# Reshaping a minibinder against UPF0235 protein DCG48_13125

The target was UPF0235 protein DCG48_13125, from Alphaproteobacteria.

Target sequence: MAGPFAPTAGGLSVRLRLTPGGRANRIEGVIPDADGGRVLKAQVTAAPEKGKANQALVKMLAKEWGIAKSGIEVVQGQTARNKTLLIRGDGAALAEAMTNWCKTKGWSFND

Starting minibinder sequence: SNYSLREAYKMIYQALENKVEDLEDYYRNGGSAAAMADKLYSFVRRISPEVAADPEFRGLLSDFRNDTGSVESAKRKLERVRDYAKRKYEENQ

Structure prediction before any mutation:
């Protein structure tokens, strides 16, 4: 089952499922997607309104990963729970960094 | 990869929770209970052939699959499948 991170020419593609209007801003882990692969699961308190939840998501991930908000873009699923993000940079280096980050959290996605 | 039954039920429960959340939009976009159920069955079989073979699971999923009512009727049936997976997860330790 493929993980949520895939290197691309522009950086790292991240598949993610976002719950807007939740109780807290948090990154919950890696979960299976019944349509294939795995996704990073997160929630934000911001309303489900287009743009606000995405802004909160990007802010939270930028802080968590220690990178600039401008380096993270929602490239698919702007109005859907299931999204694809692009982290700009060296895709292979970013994939390794994200794999290590998941290990520090105790999250597995390479079964 | 091999999953314990507890891990399998957790994964299945999480996937079903997501599908319950998506069901209204899925129907609005022309989706059907039968199509969703078939994809869910394939997913469950990949995770655990044992769960896929369980008559209780198959019966609950079939009830959802064969729903001909409103999205609310379909949602209640899908929630029963989700609640089965949650109960089994809790029962496995």
């Amino acid at each position: 089952m493929a993980g949520p991170f895939a290197p691309t020419a522009g950086g790292l593609s991240v598949r993610l499922r976002l719950t807007p209007g939740g109780r807290a801003n948090r990154i919950e882990g890696v979960i299976p997607d019944a349509d294939g692969g795995r996704v990073l699961k997160a929630q934000v308190t911001a309303a489900p309104e287009k743009g606000k939840a995405n802004q909160a998501l990007v802010k939270m991930l930028a802080k968590e990963w220690g990178i600039a908000k401008s380096g993270i873009e929602v490239v698919q699923g702007q109005t859907a729970r299931n999204k694809t993000l692009l982290i700009r940079g060296d895709g292979a280096a970013l994939a390794e960094a994200m794999t290590n980050w998941c290990k520090t959290k105790g999250w597995s996605f390479n079964d | 990869s091999n999953y314990s039954l507890r891990e399998a039920y957790k994964m299945i429960y999480q996937a079903l929770e997501n599908k319950v959340e998506d069901l209204e939009d899925y129907y609005r976009n022309g989706g059907s209970a039968a199509a969703m159920a078939d994809k869910l069955y394939s997913f469950v079989r990949r995770i655990s052939p044992e769960v896929a073979a369980d008559p209780e699971f198959r019966g609950l999923l079939s009830d959802f699959r064969n729903d001909t009512g409103s999205v609310e009727s379909a949602k209640r049936k899908l929630e029963r499948v989700r609640d089965y997976a949650k109960r089994k997860y809790e029962e496995n330790q």

Every structure and every effect on binding described here came from computational prediction, not measurement.

## Helix 1 and its surroundings

Step 1 combined Y3V, E21H and K39Q in the binder. Y3, in a loop, had hydrogen-bonded to target R38 and D111. E21, in helix 1, had formed a salt bridge with target R17 and a backbone hydrogen bond with target R81, while K39, in helix 2, had grazed target A34 and D35. The predicted loss was large, and the starting design remained the running best. The variant could not be placed reliably on the target. Losing the salt bridge may have contributed, though the substitutions were not tested separately.

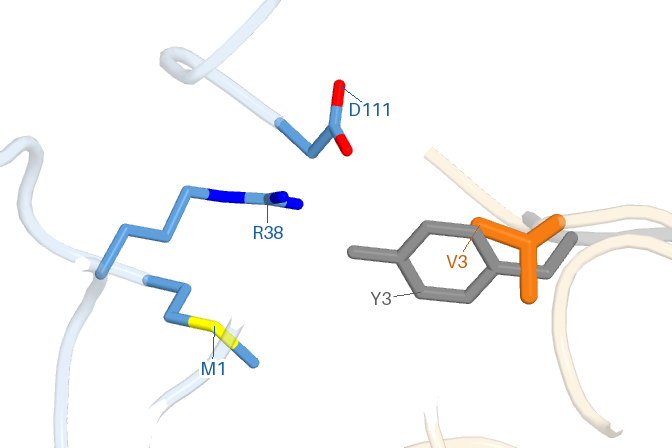
Y3V overlaid on the earlier pose near target M1, R38 and D111, with the old side chain gray, the new one orange and target residues blue. These views use one predicted model apiece and draw its polar contacts as dashes; a bond that most other predictions lack is treated as absent in the text.

Step 2 tried N18Y, K19M and F43W. In helix 1, N18 had hydrogen-bonded to target R17 and K19 had paired with target D35; in helix 2, F43 had rested against target P32 and A34. The modelled interaction got much weaker, and the set was dropped. No dependable binding arrangement emerged, leaving both larger rings and the lost charge as possible causes.

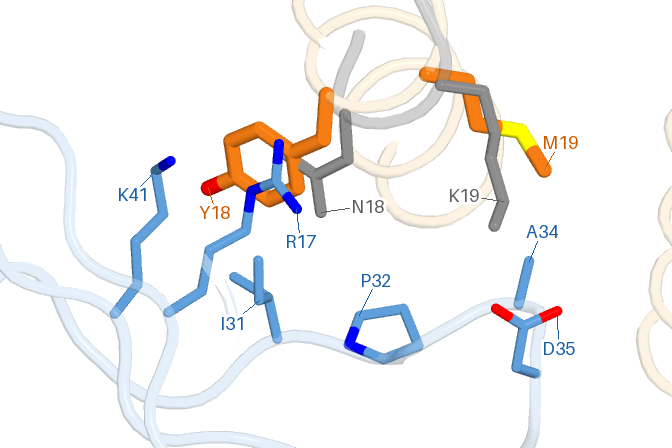
N18Y and K19M overlaid on the earlier pose, near target R17, I31, D35 and K41.

Step 3 made N18H alone, replacing the asparagine that lay against target R17 and hydrogen-bonded to it. This was predicted to strengthen binding and became the running best. H18 kept the backbone hydrogen bond and packing with R17, and also reached target K41, touching it and hydrogen-bonding to it. Binder E21 settled against target R81. The histidine ring probably helped by offering both a flat surface and a hydrogen-bonding nitrogen.

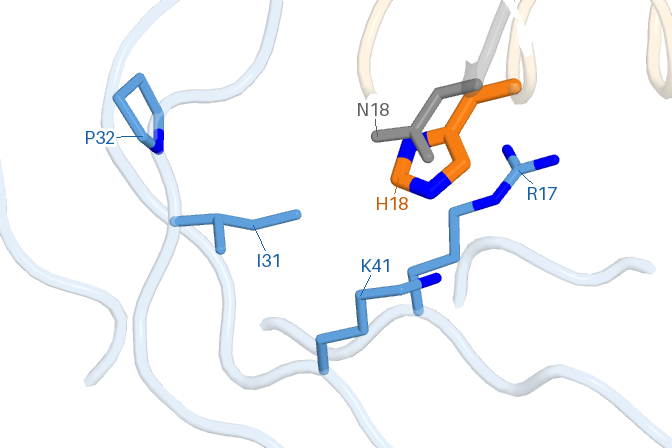
N18H beside target R17, I31, P32 and K41.

Step 4 brought H18S, K19R and V81A. H18 had spanned target R17 and K41, K19 had paired with target D35, and V81, in helix 5, had no lasting target contact. The result was a predicted gain, and all three were carried forward. S18 gave up K41 but added a hydrogen bond to R17. R19 formed a salt bridge with target D33, although it lay near the like charge of R17. Binder M11 gained packing with target M1, and binder Q14 with target I31 and P32, while binder F43 lost touch with D33. A small serine may have let helix 1 sit closer, but no substitution could be credited alone.

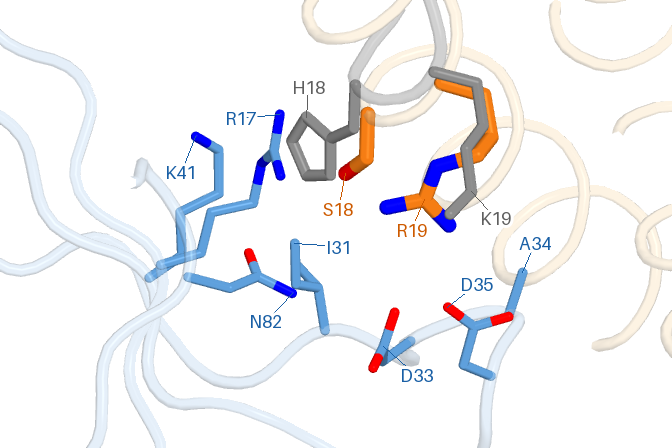
H18S and K19R among target R17, I31, D33, D35 and K41.

## The rim of the interface and beyond

Step 5 tested K39Y, at a lysine that only brushed target D35. Binding was predicted to weaken sharply, so lysine stayed. The variant had no trustworthy placement, and so faint an original contact did not explain the loss. An aromatic ring may have fitted poorly beside this acidic target loop.

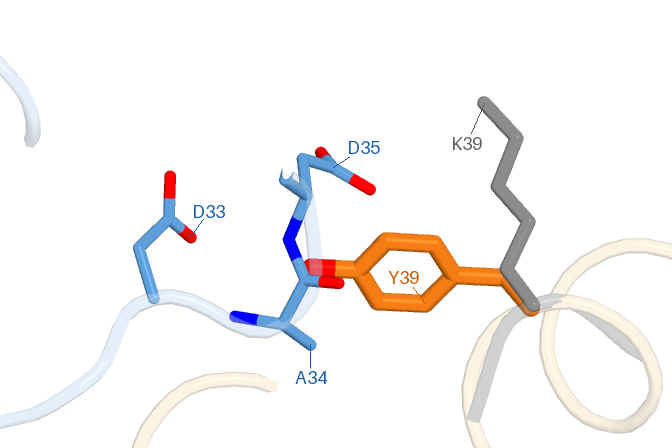
K39Y overlaid on the earlier pose, beside target D33, A34 and D35.

Step 6 introduced E24P at a helix 1 position without steady target contact. The modelled interaction got stronger, and P24 joined the running best. It made no steady contact either, so the interface offered no explanation. Proline restricts the backbone and usually disturbs helices, making an indirect effect on shape possible.

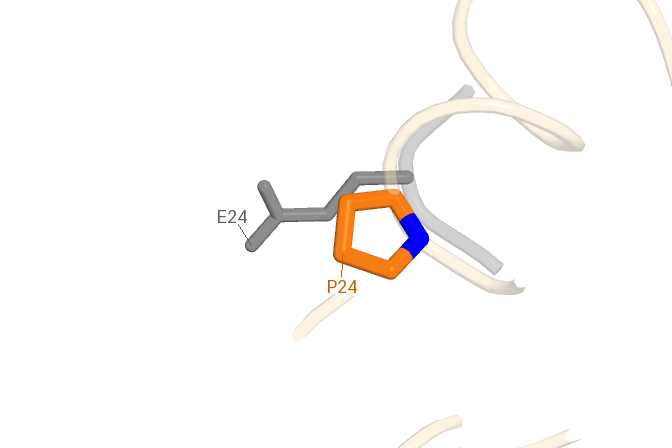
E24P, with no target residue near enough to draw.

Step 7 made N2S in the binder's opening loop, where N2 had not engaged the target. Predicted binding was essentially unchanged, and N2 was retained. S2 also stayed out of contact. Binder R46 gained a hydrogen bond to the backbone of target A34, without evident benefit.

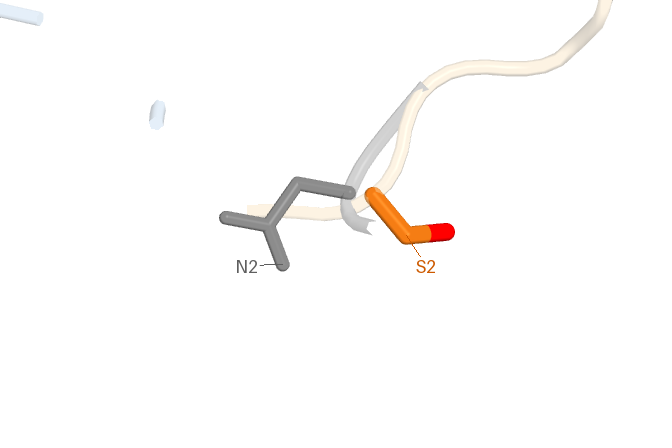
N2S, with no target residue within drawing range.

## Around target R17 and the P32 loop

Step 8 applied S18D to the serine that nestled against target R17 and hydrogen-bonded to it. A large predicted loss followed, and serine was kept. No reliable complex was obtained. An acid beside arginine might seem attractive, but binder E21 and D22 already paired with R17, and another carboxylate may have repelled them or been costly to bury.

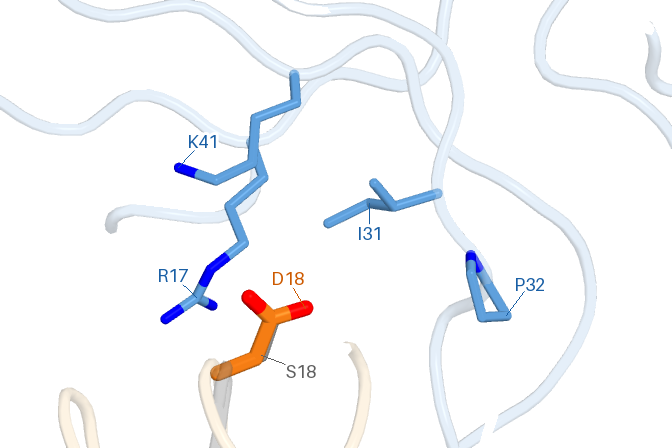
S18D overlaid on the earlier pose, near target R17, I31, P32 and K41.

Step 9, S18N, exchanged that same partner of target R17 for the starting residue. This was predicted to weaken binding greatly and was not adopted. N18 retained the packing and backbone hydrogen bond but lacked serine's additional hydrogen bond to R17, and binder Q14 came away from target I31 and P32. Asparagine had made that bond in the starting design, so its fit apparently depended on the surrounding residues.

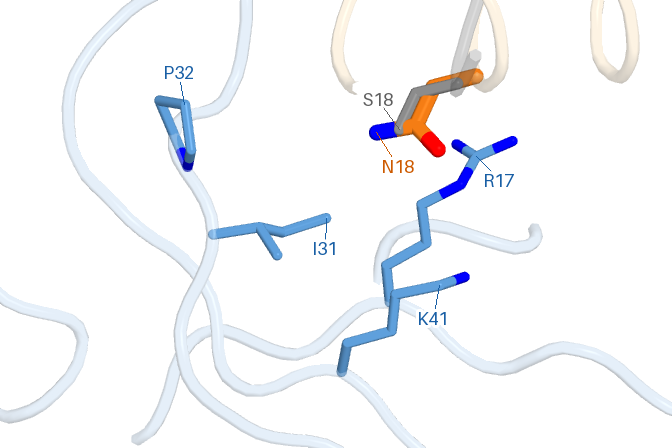
S18N next to target R17, I31, P32 and K41.

Step 10 combined E21Q, K39R and F43H. E21 had paired with target R17, K39 had skimmed target D35, and F43 had covered target P32 and A34. The modelled interaction became far weaker, leaving the running best unchanged. The binder's position was uncertain. Neutralizing the glutamate and making the ring more polar were both plausible causes.

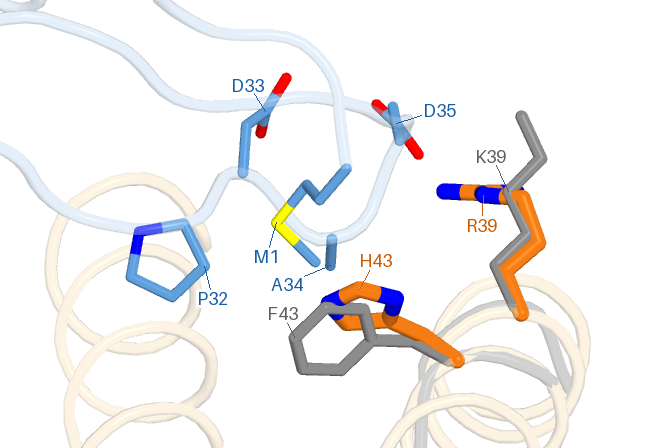
F43H and K39R overlaid on the earlier pose, along target P32, D33, A34 and D35.

Step 11 made A15W, F43W and K86R. A15, in helix 1, had lightly touched target P32 and A34, the patch beneath binder F43; K86, in helix 5, had no stable target contact. The set was discarded after a large predicted loss. Its new contacts could not be established, but two tryptophans facing the same small patch may have overcrowded it.

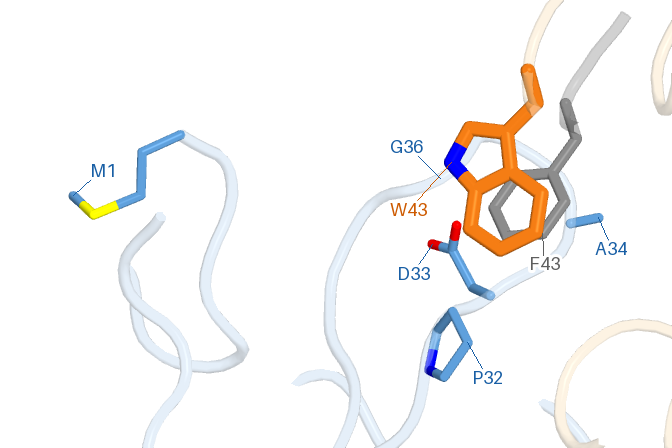
F43W near target M1, P32, D33, A34 and G36.

Step 12 tested E21A alone, at the glutamate salt-bridged to target R17. Predicted binding fell steeply, and E21 stayed. The variant found no convincing position on the target. Alanine has neither glutamate's charge nor its reach, which suggested that the salt bridge anchored the helix.

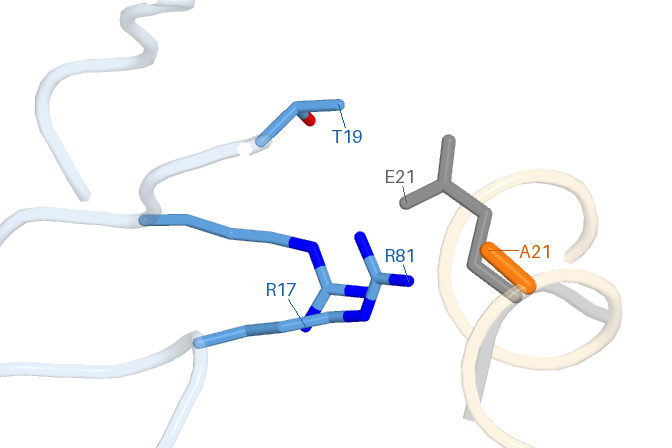
E21A overlaid on the earlier pose, near target R17, T19 and R81.

Step 13 changed the neighbouring acid with D22I; D22 had also formed a salt bridge with target R17. The modelled interaction got much weaker, so aspartate was retained. No bound arrangement could be trusted. Isoleucine cannot balance arginine's charge, and E21 alone was apparently insufficient.

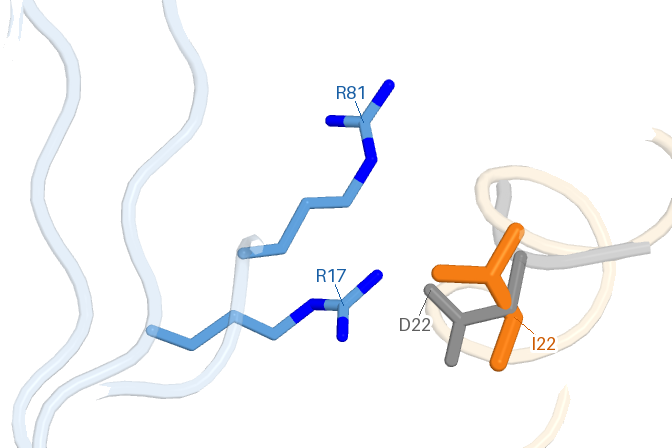
D22I overlaid on the earlier pose, beside target R17 and R81.

Step 14 made R19K, replacing an arginine that paired with target D33 while lying close to target R17. There was no appreciable predicted change, and R19 remained. K19 paired with target D35 instead, and binder Y3 gained a hydrogen bond to target R38. Either positive side chain seemed to suit the acidic loop, hinting that K19R had not driven the gain in step 4.

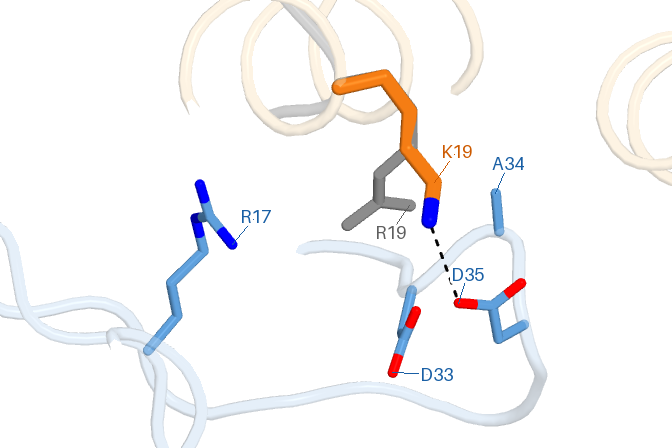
R19K among target R17, D33, A34 and D35.

Step 15 joined Y3N, K39L and F43L. By then Y3 only grazed target M1, R38 and D111, K39 brushed target D35, and F43 still lay on target P32 and A34. Together they were predicted to weaken binding severely, and none was kept. Without a reliable complex the cause stayed open, though leucine may have been a poor replacement for a flat ring against proline.

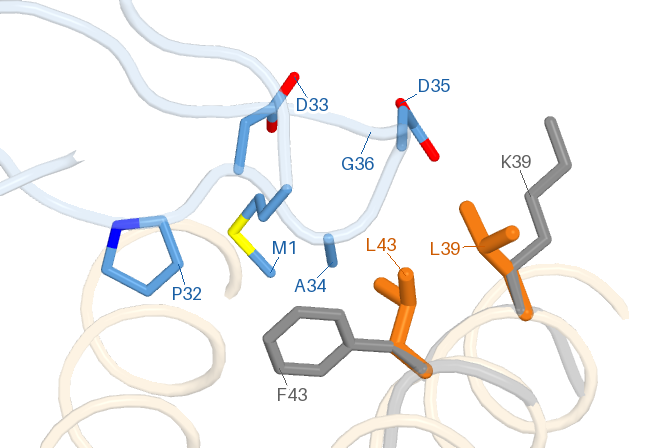
F43L and K39L overlaid on the earlier pose, along target P32, D33, A34 and D35.

## The I31 patch and the helices around the site

Step 16 tried Q14M, S18M and F43Y. Q14, in helix 1, had leaned on target I31 and P32, S18 had hydrogen-bonded to target R17, and F43 had covered target P32 and A34. The predicted loss was large, and the running best stood.

The new contacts were nevertheless extensive. Both methionines reached target I31 and K41, and Y43 hydrogen-bonded to the backbone of P32 and touched target D33. Binder E21 gained contacts with target T19 and R81, and binder I47 with P32. However, serine's additional hydrogen bond to R17 disappeared, position 14 left P32, and binder M11 left target M1. Those particular contacts may have mattered more than the added ones.

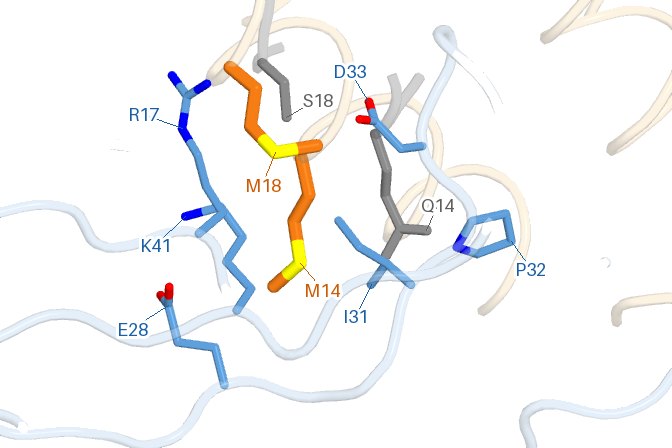
S18M and Q14M among target R17, I31, P32 and K41.

Step 17 combined Q14I, E21N and L40Q. Q14 had rested on target I31 and P32, E21 had paired with target R17, and L40, in helix 2, had just reached target A34. Modelled binding became far weaker, and the set was dropped. The binder could not be positioned with confidence. Removing the charge at position 21 may have been enough, so this said little about the other substitutions.

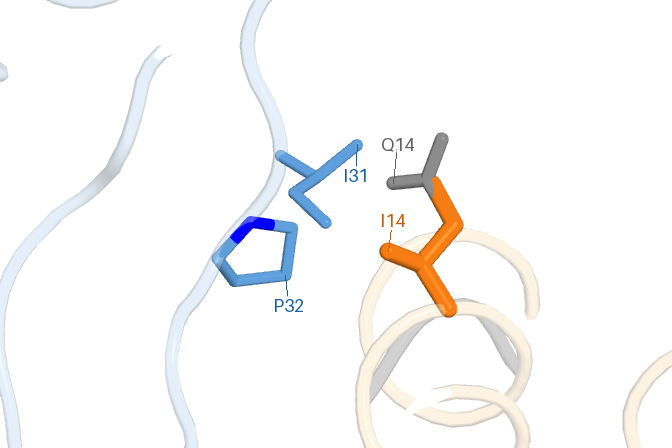
Q14I overlaid on the earlier pose, beside target I31 and P32.

Step 18 introduced N29Q in helix 1, with R82Y and A85P in helix 5. None of the old residues had held a steady target contact. The combination was predicted to strengthen binding and became the running best. The new residues also stayed off the target, but binder R46, in helix 2, gained a hydrogen bond to the backbone of target A34. That bond had appeared without benefit in step 7, so the contacts did not fully explain the gain. A subtle adjustment of the fold was possible.

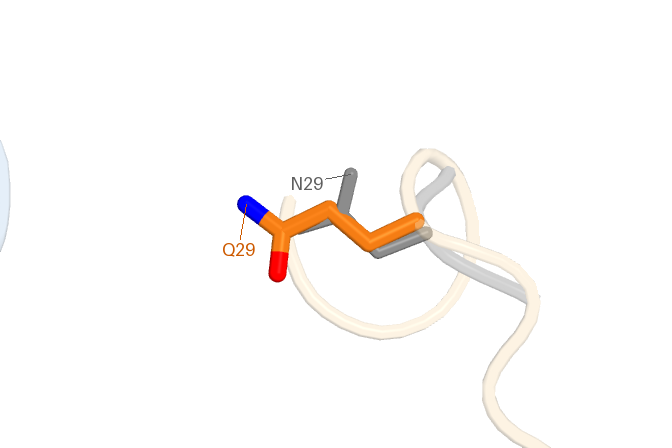
N29Q, with no target residue close enough to show.

Step 19 made E21S, replacing the glutamate paired with target R17. It brought a large predicted loss, and glutamate stayed. S21 touched target R81 instead, and the binder shifted: its F43 gained contact with target D33, while its M11 left target M1 and its Q14 left target I31 and P32. The salt bridge therefore seemed to help hold helix 1 in register.

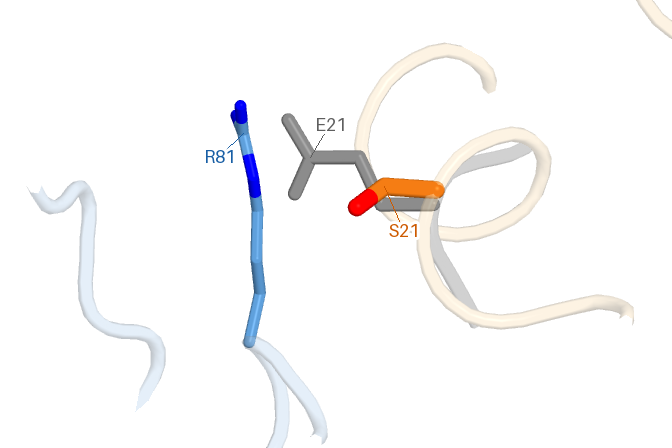
E21S beside target R81, with the old binder overlaid on the new pose.

## The interface as a whole

The overall best was the design from step 18, which differed from the start by N18S, K19R, E24P, N29Q, V81A, R82Y and A85P. It was predicted to bind far more strongly than the starting design, with a confidently modelled interface.

Final sequence: SNYSLREAYKMIYQALESRVEDLPDYYRQGGSAAAMADKLYSFVRRISPEVAADPEFRGLLSDFRNDTGSVESAKRKLERAYDYPKRKYEENQ

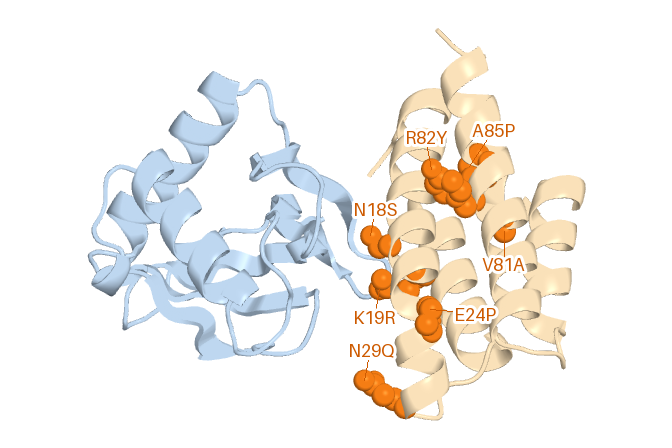
The whole final complex, with the target pale blue, the binder pale orange and side chains that differ from the start as orange spheres.

Above all, the predictions favored acidic side chains at binder positions 21 and 22, both paired with target R17. Beside them, position 18 did best with a neutral hydrogen-bonding residue: serine in the final setting, while histidine had improved on asparagine earlier. Position 19 accepted either arginine or lysine facing target D33 and D35. Binder M11, Q14 and F43 supplied the packing around target P32, and binder R46 reached the backbone of target A34. Phenylalanine looked the safest choice at position 43, although its replacements were only tried alongside other substitutions.

The predictions argued against removing either acid, placing aspartate or restoring asparagine at position 18, and putting tyrosine at position 39. Added bulk facing target I31, P32 and A34 also fared badly in combinations, even when it created new contacts. Substitutions away from the interface produced some predicted gains, but these remained unexplained and did not amount to a general case for proline in helices.